Interface mutations in an antibody Fv designed against Fusibacter Prp

The target was Prp, a ribosomal-processing cysteine protease from Fusibacter, and the sequence used may represent one domain of it.

Target sequence: MIKVIFATARNHFSGIKVTGHAYSDEPGRDLVCAAVSTLSQTLLNAIEVVGKIPEEEMLCQVEKGYLKFSIDSKWQSDSLDLVFKTILIGIEGIERTYPEYVKHIIKEVHEDVENF

Starting Fv: VH: EVQLQQSGPELVQPGASVKISCKTSGYNYTDLFIHWVKQSHGKSLEWIGGIDGEDDDTSYKQSFKDKATLTVDKSSSTAYMELNSLTSEDSAVYYCATYNYDYWGQGTLVTVSA VL: DILLTQSPAILSVSPGERVSFSCRASQSIVIFLHWFQQRINGSPRLLIEYAKYLKSGIPSRFSGSGSGTDFTLTINSVESEDIADYYCQQRFSEIRTFGSGTKLEIK

Backbone model:
């Protein structure tokens, strides 16, 4: 099961975490993984471009079966929220079509925008 | 067909605890996510919390964080909710439901008597 | 927590009439709203997911619309079997919330 967590803080989106793998023996796993990866990579690239965030402040943790990215509160904006919402709608579409492979959660974070 | 079978009615004293079970059958084990919902007599539905049986990630409505404890036994495909320190305000029907809400248990009546 | 306000509390209509249920969120929930039906002595039943997607097996007289904060459930020709309580629920937040419900009565 792929689990996609979007984080919010102070009524703005602040990050994304993608964990888990579709199990290797499941039909359609590669398609769902590719779709989720495409959406998450698009999100990261769009946040950098739209937010005009310096490359050194694009903090991303990438490991096998794990992606995590968050932005400092100074970068939060309505423009970035639109990007996050667009990707969130895409993730919902995958989840609705392939509920055995993907679920998503939106978590409100409070003091530490990286703690999710 | 997917089925959620809940444990039977409970009559308990104030201050006691109760543990409600929700046994799933026909459900995909990788998707064993269970929501719990309270409904007091004549009142609206109230979401208590949810548990992801795959990684035990659990979330609670703030008002239930000190009231309810959610667990899953994957080997028996059974989710549990324990309610502690019961009062008359906890008298309600309690439902379990699957992640997408496609399937619901039949409900468990908990009555807290003086 | 995201507050969902349902109105009215009670709808009383004649068979065959069109009826609409309102649900308003305290903040934008994009499209992340579900509609449930609960008949007397029954468990809740998912009718519509994500504002507008009708679940399999639900009659086509049911439809949903809206986004952001304002959402509507519509029954285009009410039947006697539609007597029930109707609830909206948001899943935008990890912490789900339900509206207070609207009771549908048939005259």
């Amino acid at each position: 099961m792929i689990k996609v967590i979007f984080a919010t803080a102070r009524n703005h989106f602040s990050g994304i975490k993608v964990t888990g793998h579709a199990y290797s023996d499941e039909p359609g796993r590669d398609l769902v993984c590719a779709a989720v990866s495409t959406l998450s990579q698009t999100l990261l690239n769009a946040i950098e471009v739209v937010g005009k965030i310096p490359e050194e402040e694009m903090l991303c943790q990438v490991e096998k079966g794990y992606l995590k990215f968050s932005i400092d509160s100074k970068w939060q904006s309505d423009s970035l929220d639109l990007v996050f919402k667009t990707i969130l709608i895409g993730i919902e579409g995958i989840e609705r079509t392939y509920p055995e492979y993907v679920k998503h959660i939106i978590k409100e974070v409070h003091e530490d925008v990286e703690n999710f | 067909e997917v089925q959620l079978q809940q444990s039977g009615p409970e009559l308990v004293q104030p201050g006691a605890s109760v543990k409600i079970s929700c046994k799933t059958s026909g459900y995909n084990y990788t998707d064993l996510f269970i929501h719990w919902v309270k409904q007091s007599h004549g009142k609206s539905l109230e979401w208590i919390g949810g548990i992801d049986g795959e990684d035990d990630d659990t979330s609670y409505k703030q008002s239930f964080k000190d009231k309810a404890t959610l667990t899953v036994d994957k080997s028996s495909s059974t989710a549990y909710m324990e309610l502690n320190s019961l009062t008359s305000e906890d008298s309600a029907v309690y439902y379990c439901a699957t992640y997408n809400y496609d399937y619901w248990g039949q409900g468990t009546l908990v009555t807290v008597s003086a | 927590d995201i507050l969902l306000t349902q109105s009215p509390a009670i709808l009383s209509v004649s068979p065959g009439e069109r009826v609409s249920f309102s649900c308003r969120a305290s903040q934008s929930i994009v499209i992340f709203l579900h509609w449930f039906q609960q008949r007397i002595n029954g468990s809740p039943r998912l009718l519509i997911e994500y504002a507008k997607y009708l679940k399999s097996g639900i009659p086509s007289r049911f439809s949903g619309s809206g986004s952001g904060t304002d959402f509507t459930l519509t029954i285009n020709s009410v039947e006697s079997e539609d007597i029930a309580d109707y609830y909206c629920q948001q899943r935008f937040s990890e912490i789900r919330t339900f509206g207070s419900g609207t009771k549908l009565e048939i005259k």

The site joined a helical face of the target, including L88, I89, E92, E95 and R96, to strands bearing K3 and the stretch from K103 to K107. Heavy chain (HC) and light chain (LC) residues are numbered sequentially along each chain, and residues without a chain label belong to the target. All structures were predicted, and every binding outcome was computed from them rather than measured. Each variant was compared with the parent, the best design up to that point.

The first variant was HC T30S/HC D55S/LC F32H. HC T30 had no steady contact, HC D55 formed a salt bridge with K3, and LC F32 packed against L88, E92 and H104. The result was a large predicted loss. Neither serine engaged the target, LC H32 traded E92 for I106, and HC D57 lost its bridges to K3 and K107. Weaker charge pairing with these lysines may have contributed, as may the more polar ring beside L88.

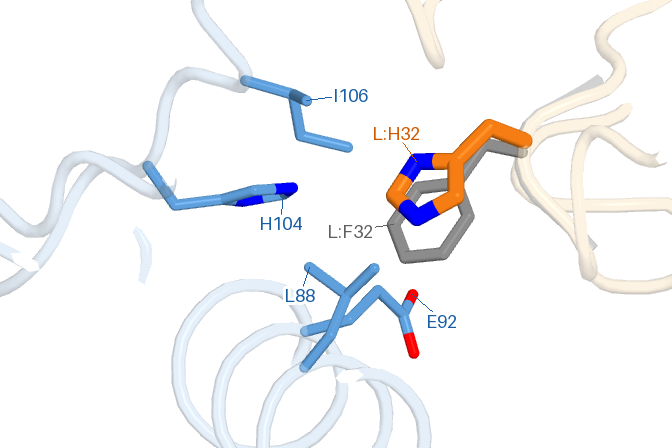
LC F32H near target L88, E92, H104 and I106, with the old side chain gray, the new one orange and target residues blue. Dashes in these pictures mark polar contacts in a single prediction; only those that persist from model to model count as bonds in the text.

HC N28D/LC E94S changed a CDR-H1 residue without steady contacts and a CDR-L3 glutamate that lay against I105 and hydrogen-bonded to I106, backbone to backbone. Predicted affinity was far lower. The variant could not be placed reliably, so the cause was uncertain, although serine would offer I105 less surface.

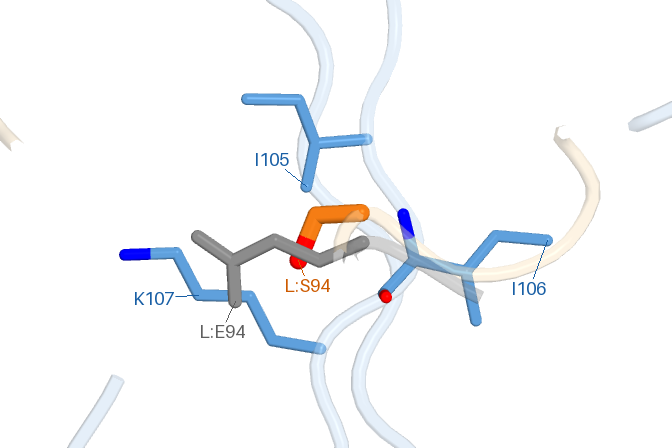
LC E94S overlaid on the parent's pose, with target I105, I106 and K107.

In HC N100A/LC Y53Q, the original asparagine grazed P99 and the tyrosine rested on R96. The pair was predicted to weaken binding greatly. No dependable complex emerged. Aromatic rings stack well on arginine, and glutamine may have been a poor substitute.

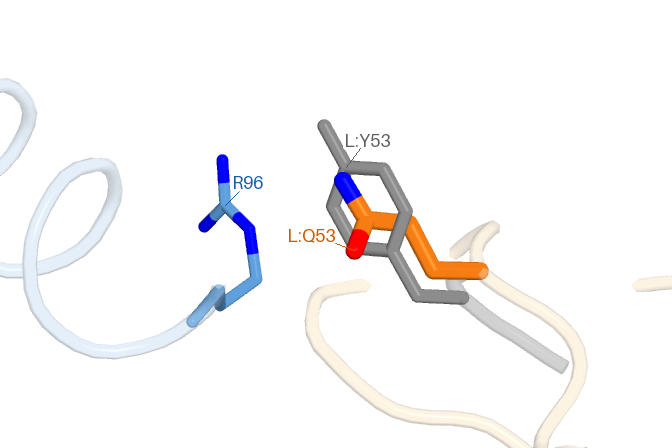
LC Y53Q beside target R96.

HC D52I/HC Y99W/LC Y53N altered three CDRs. HC D52 bridged K3 and K103, HC Y99 packed on E95 and K103 while hydrogen-bonding to E95 and the H104 backbone, and LC Y53 covered R96. A large predicted loss followed. The binding mode was unresolved, but isoleucine could not have supplied the charge that paired with the lysines.

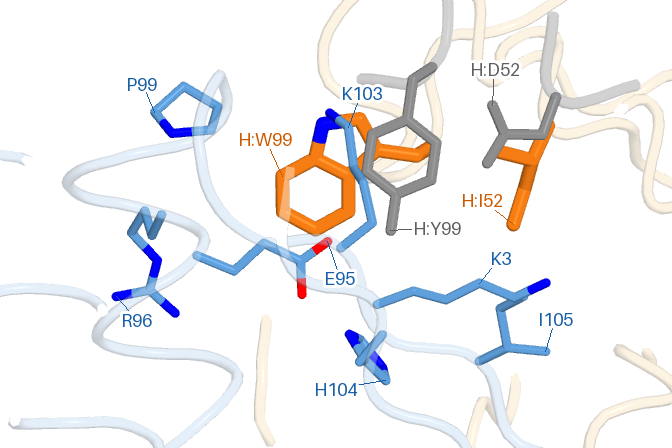
HC Y99W and HC D52I among target K3, E95, K103, H104 and I105.

HC T58I/LC F92Y replaced a CDR-H2 threonine with no lasting contact and a CDR-L3 phenylalanine that packed on I106. Predicted affinity was higher, and this variant became the parent. LC Y92 kept I106 and also reached F13, whereas HC I58 made no steady contact. The wider hydrophobic contact was a plausible explanation, though the mutations were not tested separately.

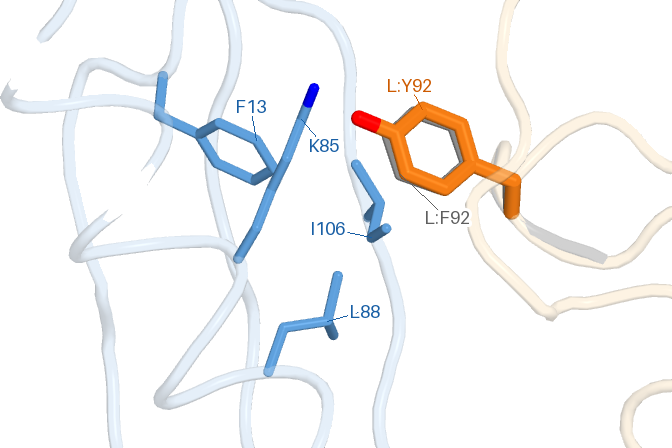
LC F92Y with target F13, K85, L88 and I106.

Next came HC D52N/LC E94R. HC D52 paired with K3 and K103, and in this parent LC E94 bridged K107 in addition to contacting I105 and I106. Binding was predicted to be much weaker. No trustworthy pose was obtained. Removing two acids and adding an arginine probably suited the lysine-rich strands poorly.

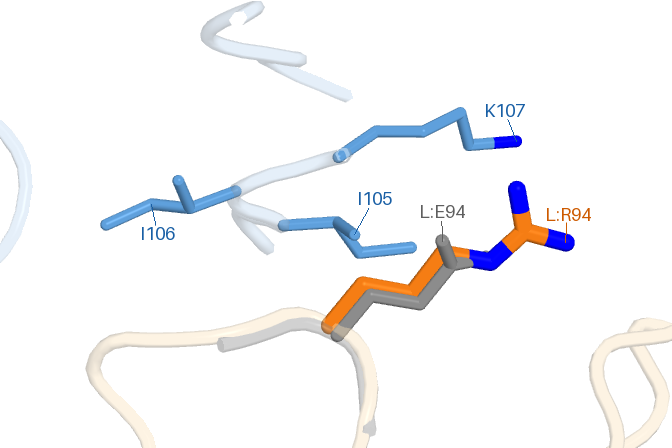
LC E94R overlaid on the parent's pose, with target I105, I106 and K107.

HC Y99W/LC Y53L revisited the tyrosines that contacted E95, K103 and H104 (HC) and R96 (LC). Predicted affinity was essentially unchanged, and the parent was kept. HC W99 still hydrogen-bonded to E95 and packed on K103 and I105, while LC L53 still lay on R96, although LC Y50 lost its bond to E95. Both positions apparently accepted other bulky hydrophobic groups, so tryptophan alone was unlikely to explain the earlier loss.

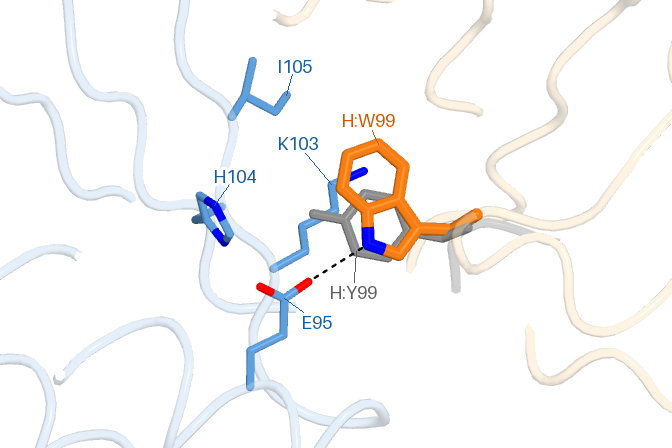
HC Y99W with target E95, K103, H104 and I105.

HC N100L/LC E94Y exchanged the asparagine skirting E95 and P99 and the glutamate that ran along I105 and I106 and bridged K107. This gave a large predicted loss. The complex could not be modelled with confidence. Serine, arginine and tyrosine at LC 94 had now all accompanied losses, consistent with a preference for an acid there.

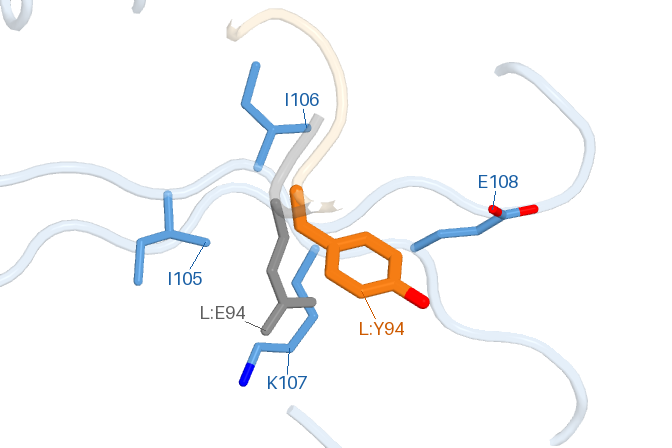
LC E94Y overlaid on the parent's pose, with target I105, I106, K107 and E108.

In HC D31E/LC Y92P, the aspartate had packed on M1 and the tyrosine on F13 and I106. Predicted affinity fell sharply. There was no reliable pose to inspect, but proline would remove the ring and restrict the backbone, possibly distorting CDR-L3.

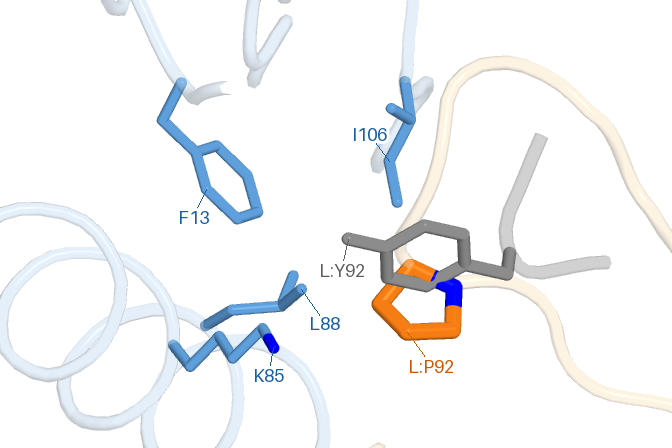
LC Y92P with target F13, K85, L88 and I106.

HC D52V/LC Y53Q/LC Y92H replaced the partners of K3 and K103, of R96, and of F13 and I106, respectively. The combination was predicted to weaken binding severely. Its placement was uncertain and no single cause could be assigned, although every replacement of HC D52 had removed the charge and coincided with a large loss.

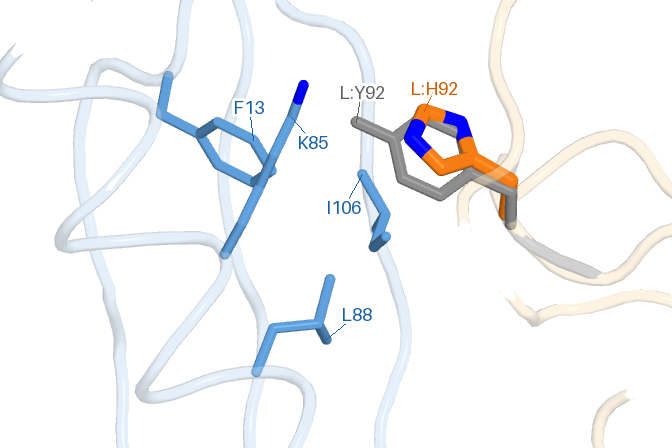
LC Y92H overlaid on the parent's pose, with target F13, K85, L88 and I106.

HC T30N/HC D31K/HC E54D involved a threonine without steady contacts, the aspartate on M1 and a glutamate bridging K103. Predicted binding stayed about level, and the parent was retained. HC N30 brushed M1, P99 and E100, HC K31 had no stable partner, and HC D54 only grazed M1 and K103. The lost contacts therefore seemed peripheral.

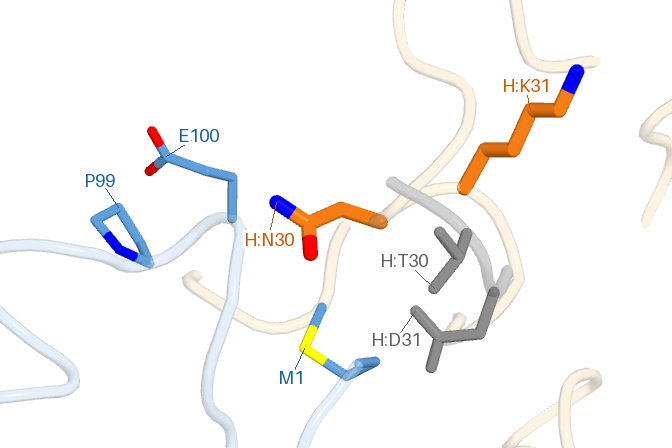
HC D31K and HC T30N near target M1, P99 and E100, with the parent overlaid on the variant's pose.

Before the mutations HC D31R/HC F33L/LC S93A, these residues packed on M1, skimmed K103 and skimmed I106, respectively. The variant showed a predicted loss. HC L33 packed on K103, while HC R31 and LC A93 made only marginal contact with M1 and I106. Elsewhere, the salt bridge from LC R91 to E95 disappeared, which may have mattered more than the local changes.

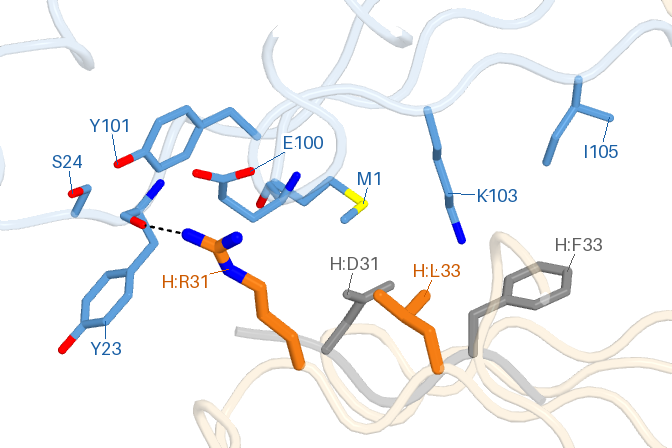
HC D31R and HC F33L near target M1, E100, Y101, K103 and I105.

HC Y99E/LC V30Y/LC R91Y reached the center of the interface. HC Y99 contacted E95, K103 and H104, LC V30 packed on K85 and I89, and LC R91 bridged E95 and bound H104. Predicted affinity was much lower. No credible pose was found. Placing an acid near E95 while removing its arginine partner was probably unfavorable.

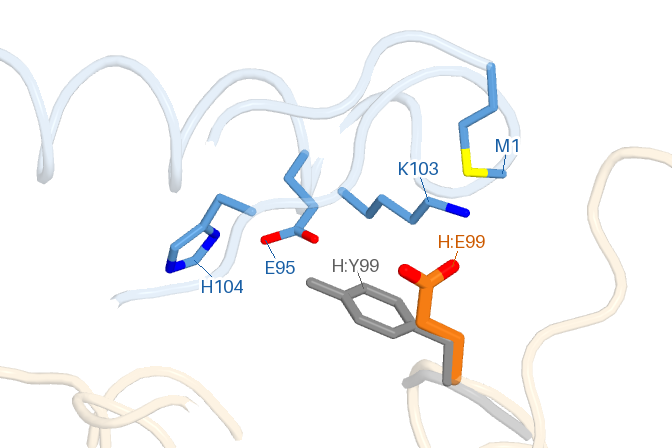
HC Y99E overlaid on the parent's pose, with target M1, E95, K103 and H104.

HC T30F/HC N100W enlarged one residue with no steady contact and another that lightly touched E95 and P99. The predicted loss was large. HC F30 found no partner, and although HC W100 packed on E95, P99 and K103, HC Y99 lost its hold on E95. The indole may have crowded its neighbor, but alanine and leucine had also accompanied losses, so asparagine might instead have supported the loop's shape.

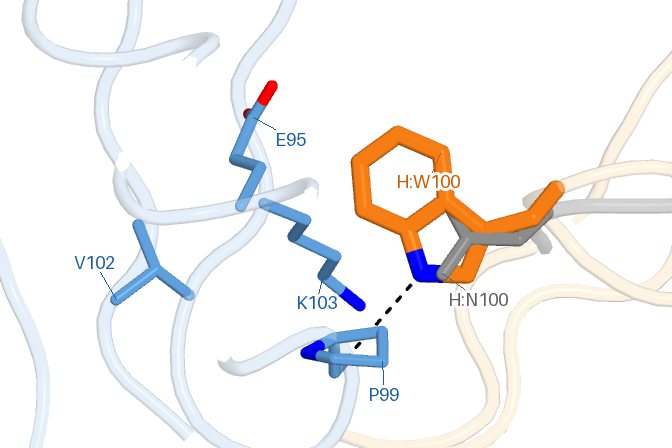
HC N100W with target E95, P99, V102 and K103.

HC D55Y/HC Y99N removed the aspartate bridging K3 and the ring set against E95, K103 and H104. These mutations were predicted to weaken binding substantially. The model gave no dependable arrangement. Both the missing charge and the reduced packing against K103 were plausible causes.

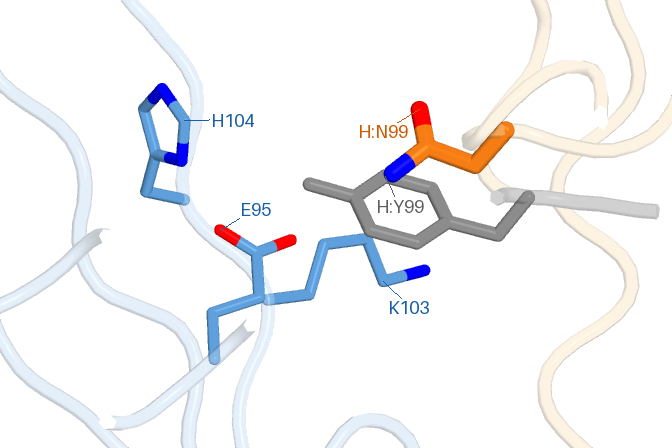
HC Y99N with target E95, K103 and H104.

HC Y29F/LC Y53S changed a tyrosine with no consistent target contact and the tyrosine covering R96. Predicted affinity dropped steeply. HC F29 remained unengaged, LC S53 scarcely reached R96, and framework residue LC E49 also lost contact with that arginine. Together with the tolerated leucine, this suggested that LC 53 needed nonpolar bulk.

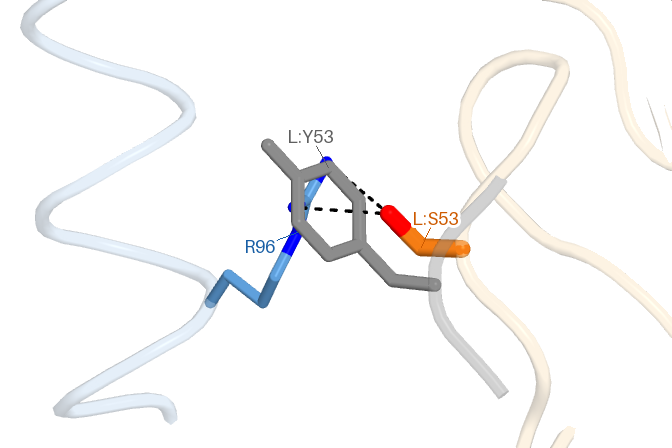
LC Y53S beside target R96.

In HC Y29P/LC Y50S, the HC tyrosine had no steady contact, while the LC tyrosine packed on E92 and R96 and hydrogen-bonded to E95. The outcome was a predicted gain, making this the new parent. LC S50 hydrogen-bonded to E92, HC P29 made no lasting contact, and LC R91 lost its packing and backbone bond with H104. The contacts did not readily explain the gain, though a short hydroxyl side chain may have suited E92, or proline may have stiffened CDR-H1.

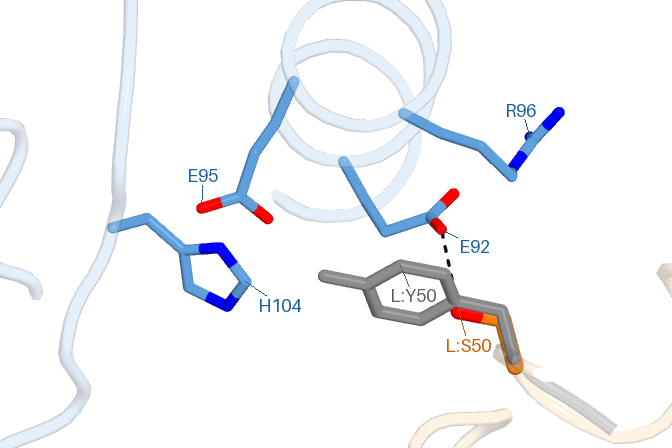
LC Y50S with target E92, E95, R96 and H104.

HC Y99F/LC S50T/LC Y92I altered the tyrosine that packed on K103 and bonded to E95 and the H104 backbone, the serine bonded to E92, and the tyrosine now resting on I106. This variant was predicted to strengthen binding and replaced the parent. HC F99 gave up the hydrogen bonds but packed on K103 and I105, LC T50 added packing to its E92 bond, and LC I92 only brushed L88 and I106. HC F33 met I105, and the HC I58 backbone and HC S59 hydrogen-bonded to K107, while LC E94 lost its I105 packing and backbone bond to I106. A closer HC fit along the strand may have outweighed these losses, but no mutation could be credited alone.

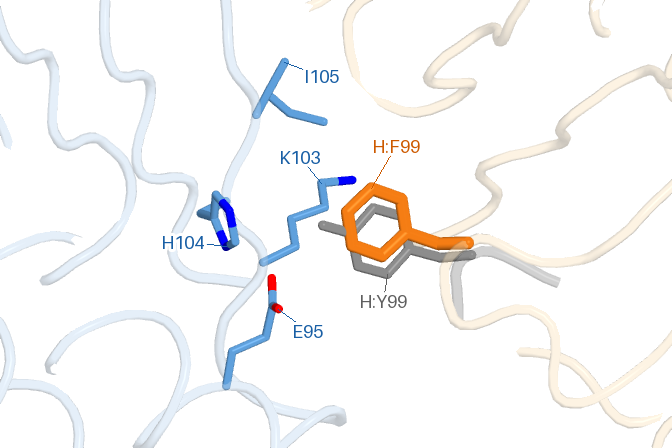
HC Y99F with target E95, K103, H104 and I105.

That variant was the best overall, with a confidently modelled interface and far higher predicted affinity than the starting Fv. Relative to the start, it carried HC Y29P/T58I/Y99F and LC Y50T/F92I.

Final Fv: VH: EVQLQQSGPELVQPGASVKISCKTSGYNPTDLFIHWVKQSHGKSLEWIGGIDGEDDDISYKQSFKDKATLTVDKSSSTAYMELNSLTSEDSAVYYCATFNYDYWGQGTLVTVSA VL: DILLTQSPAILSVSPGERVSFSCRASQSIVIFLHWFQQRINGSPRLLIETAKYLKSGIPSRFSGSGSGTDFTLTINSVESEDIADYYCQQRISEIRTFGSGTKLEIK

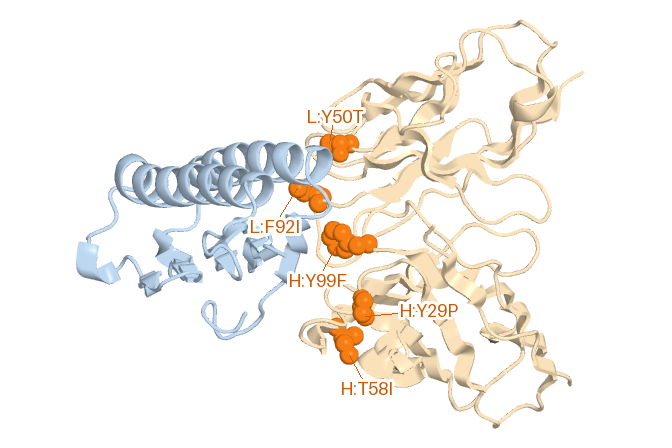
The final complex, with the target pale blue, the Fv pale orange and side chains differing from the start as orange spheres.

Because mutations were always combined, the preferences at single positions remain inferences. On the strands, the predictions favored acids facing K3, K103 and K107, supplied by HC D52, D55 and D57 and LC E94. They also favored an aromatic ring at HC 99 against K103 and I105, with no need for a hydroxyl. On the helix, they favored keeping LC R91 paired with E95, a small hydroxyl side chain at LC 50 for E92, tyrosine or leucine at LC 53 over R96, and hydrophobic LC V30, I31 and F32 against the L88 and I89 patch. Near I106, LC 92 accommodated phenylalanine, tyrosine or isoleucine.

The changes to avoid, judging by the predicted losses they accompanied, were removing the charge at HC 52, HC 55 or LC 94, placing glutamate or asparagine at HC 99, putting smaller polar residues at LC 53, introducing proline or histidine at LC 92, and replacing HC N100.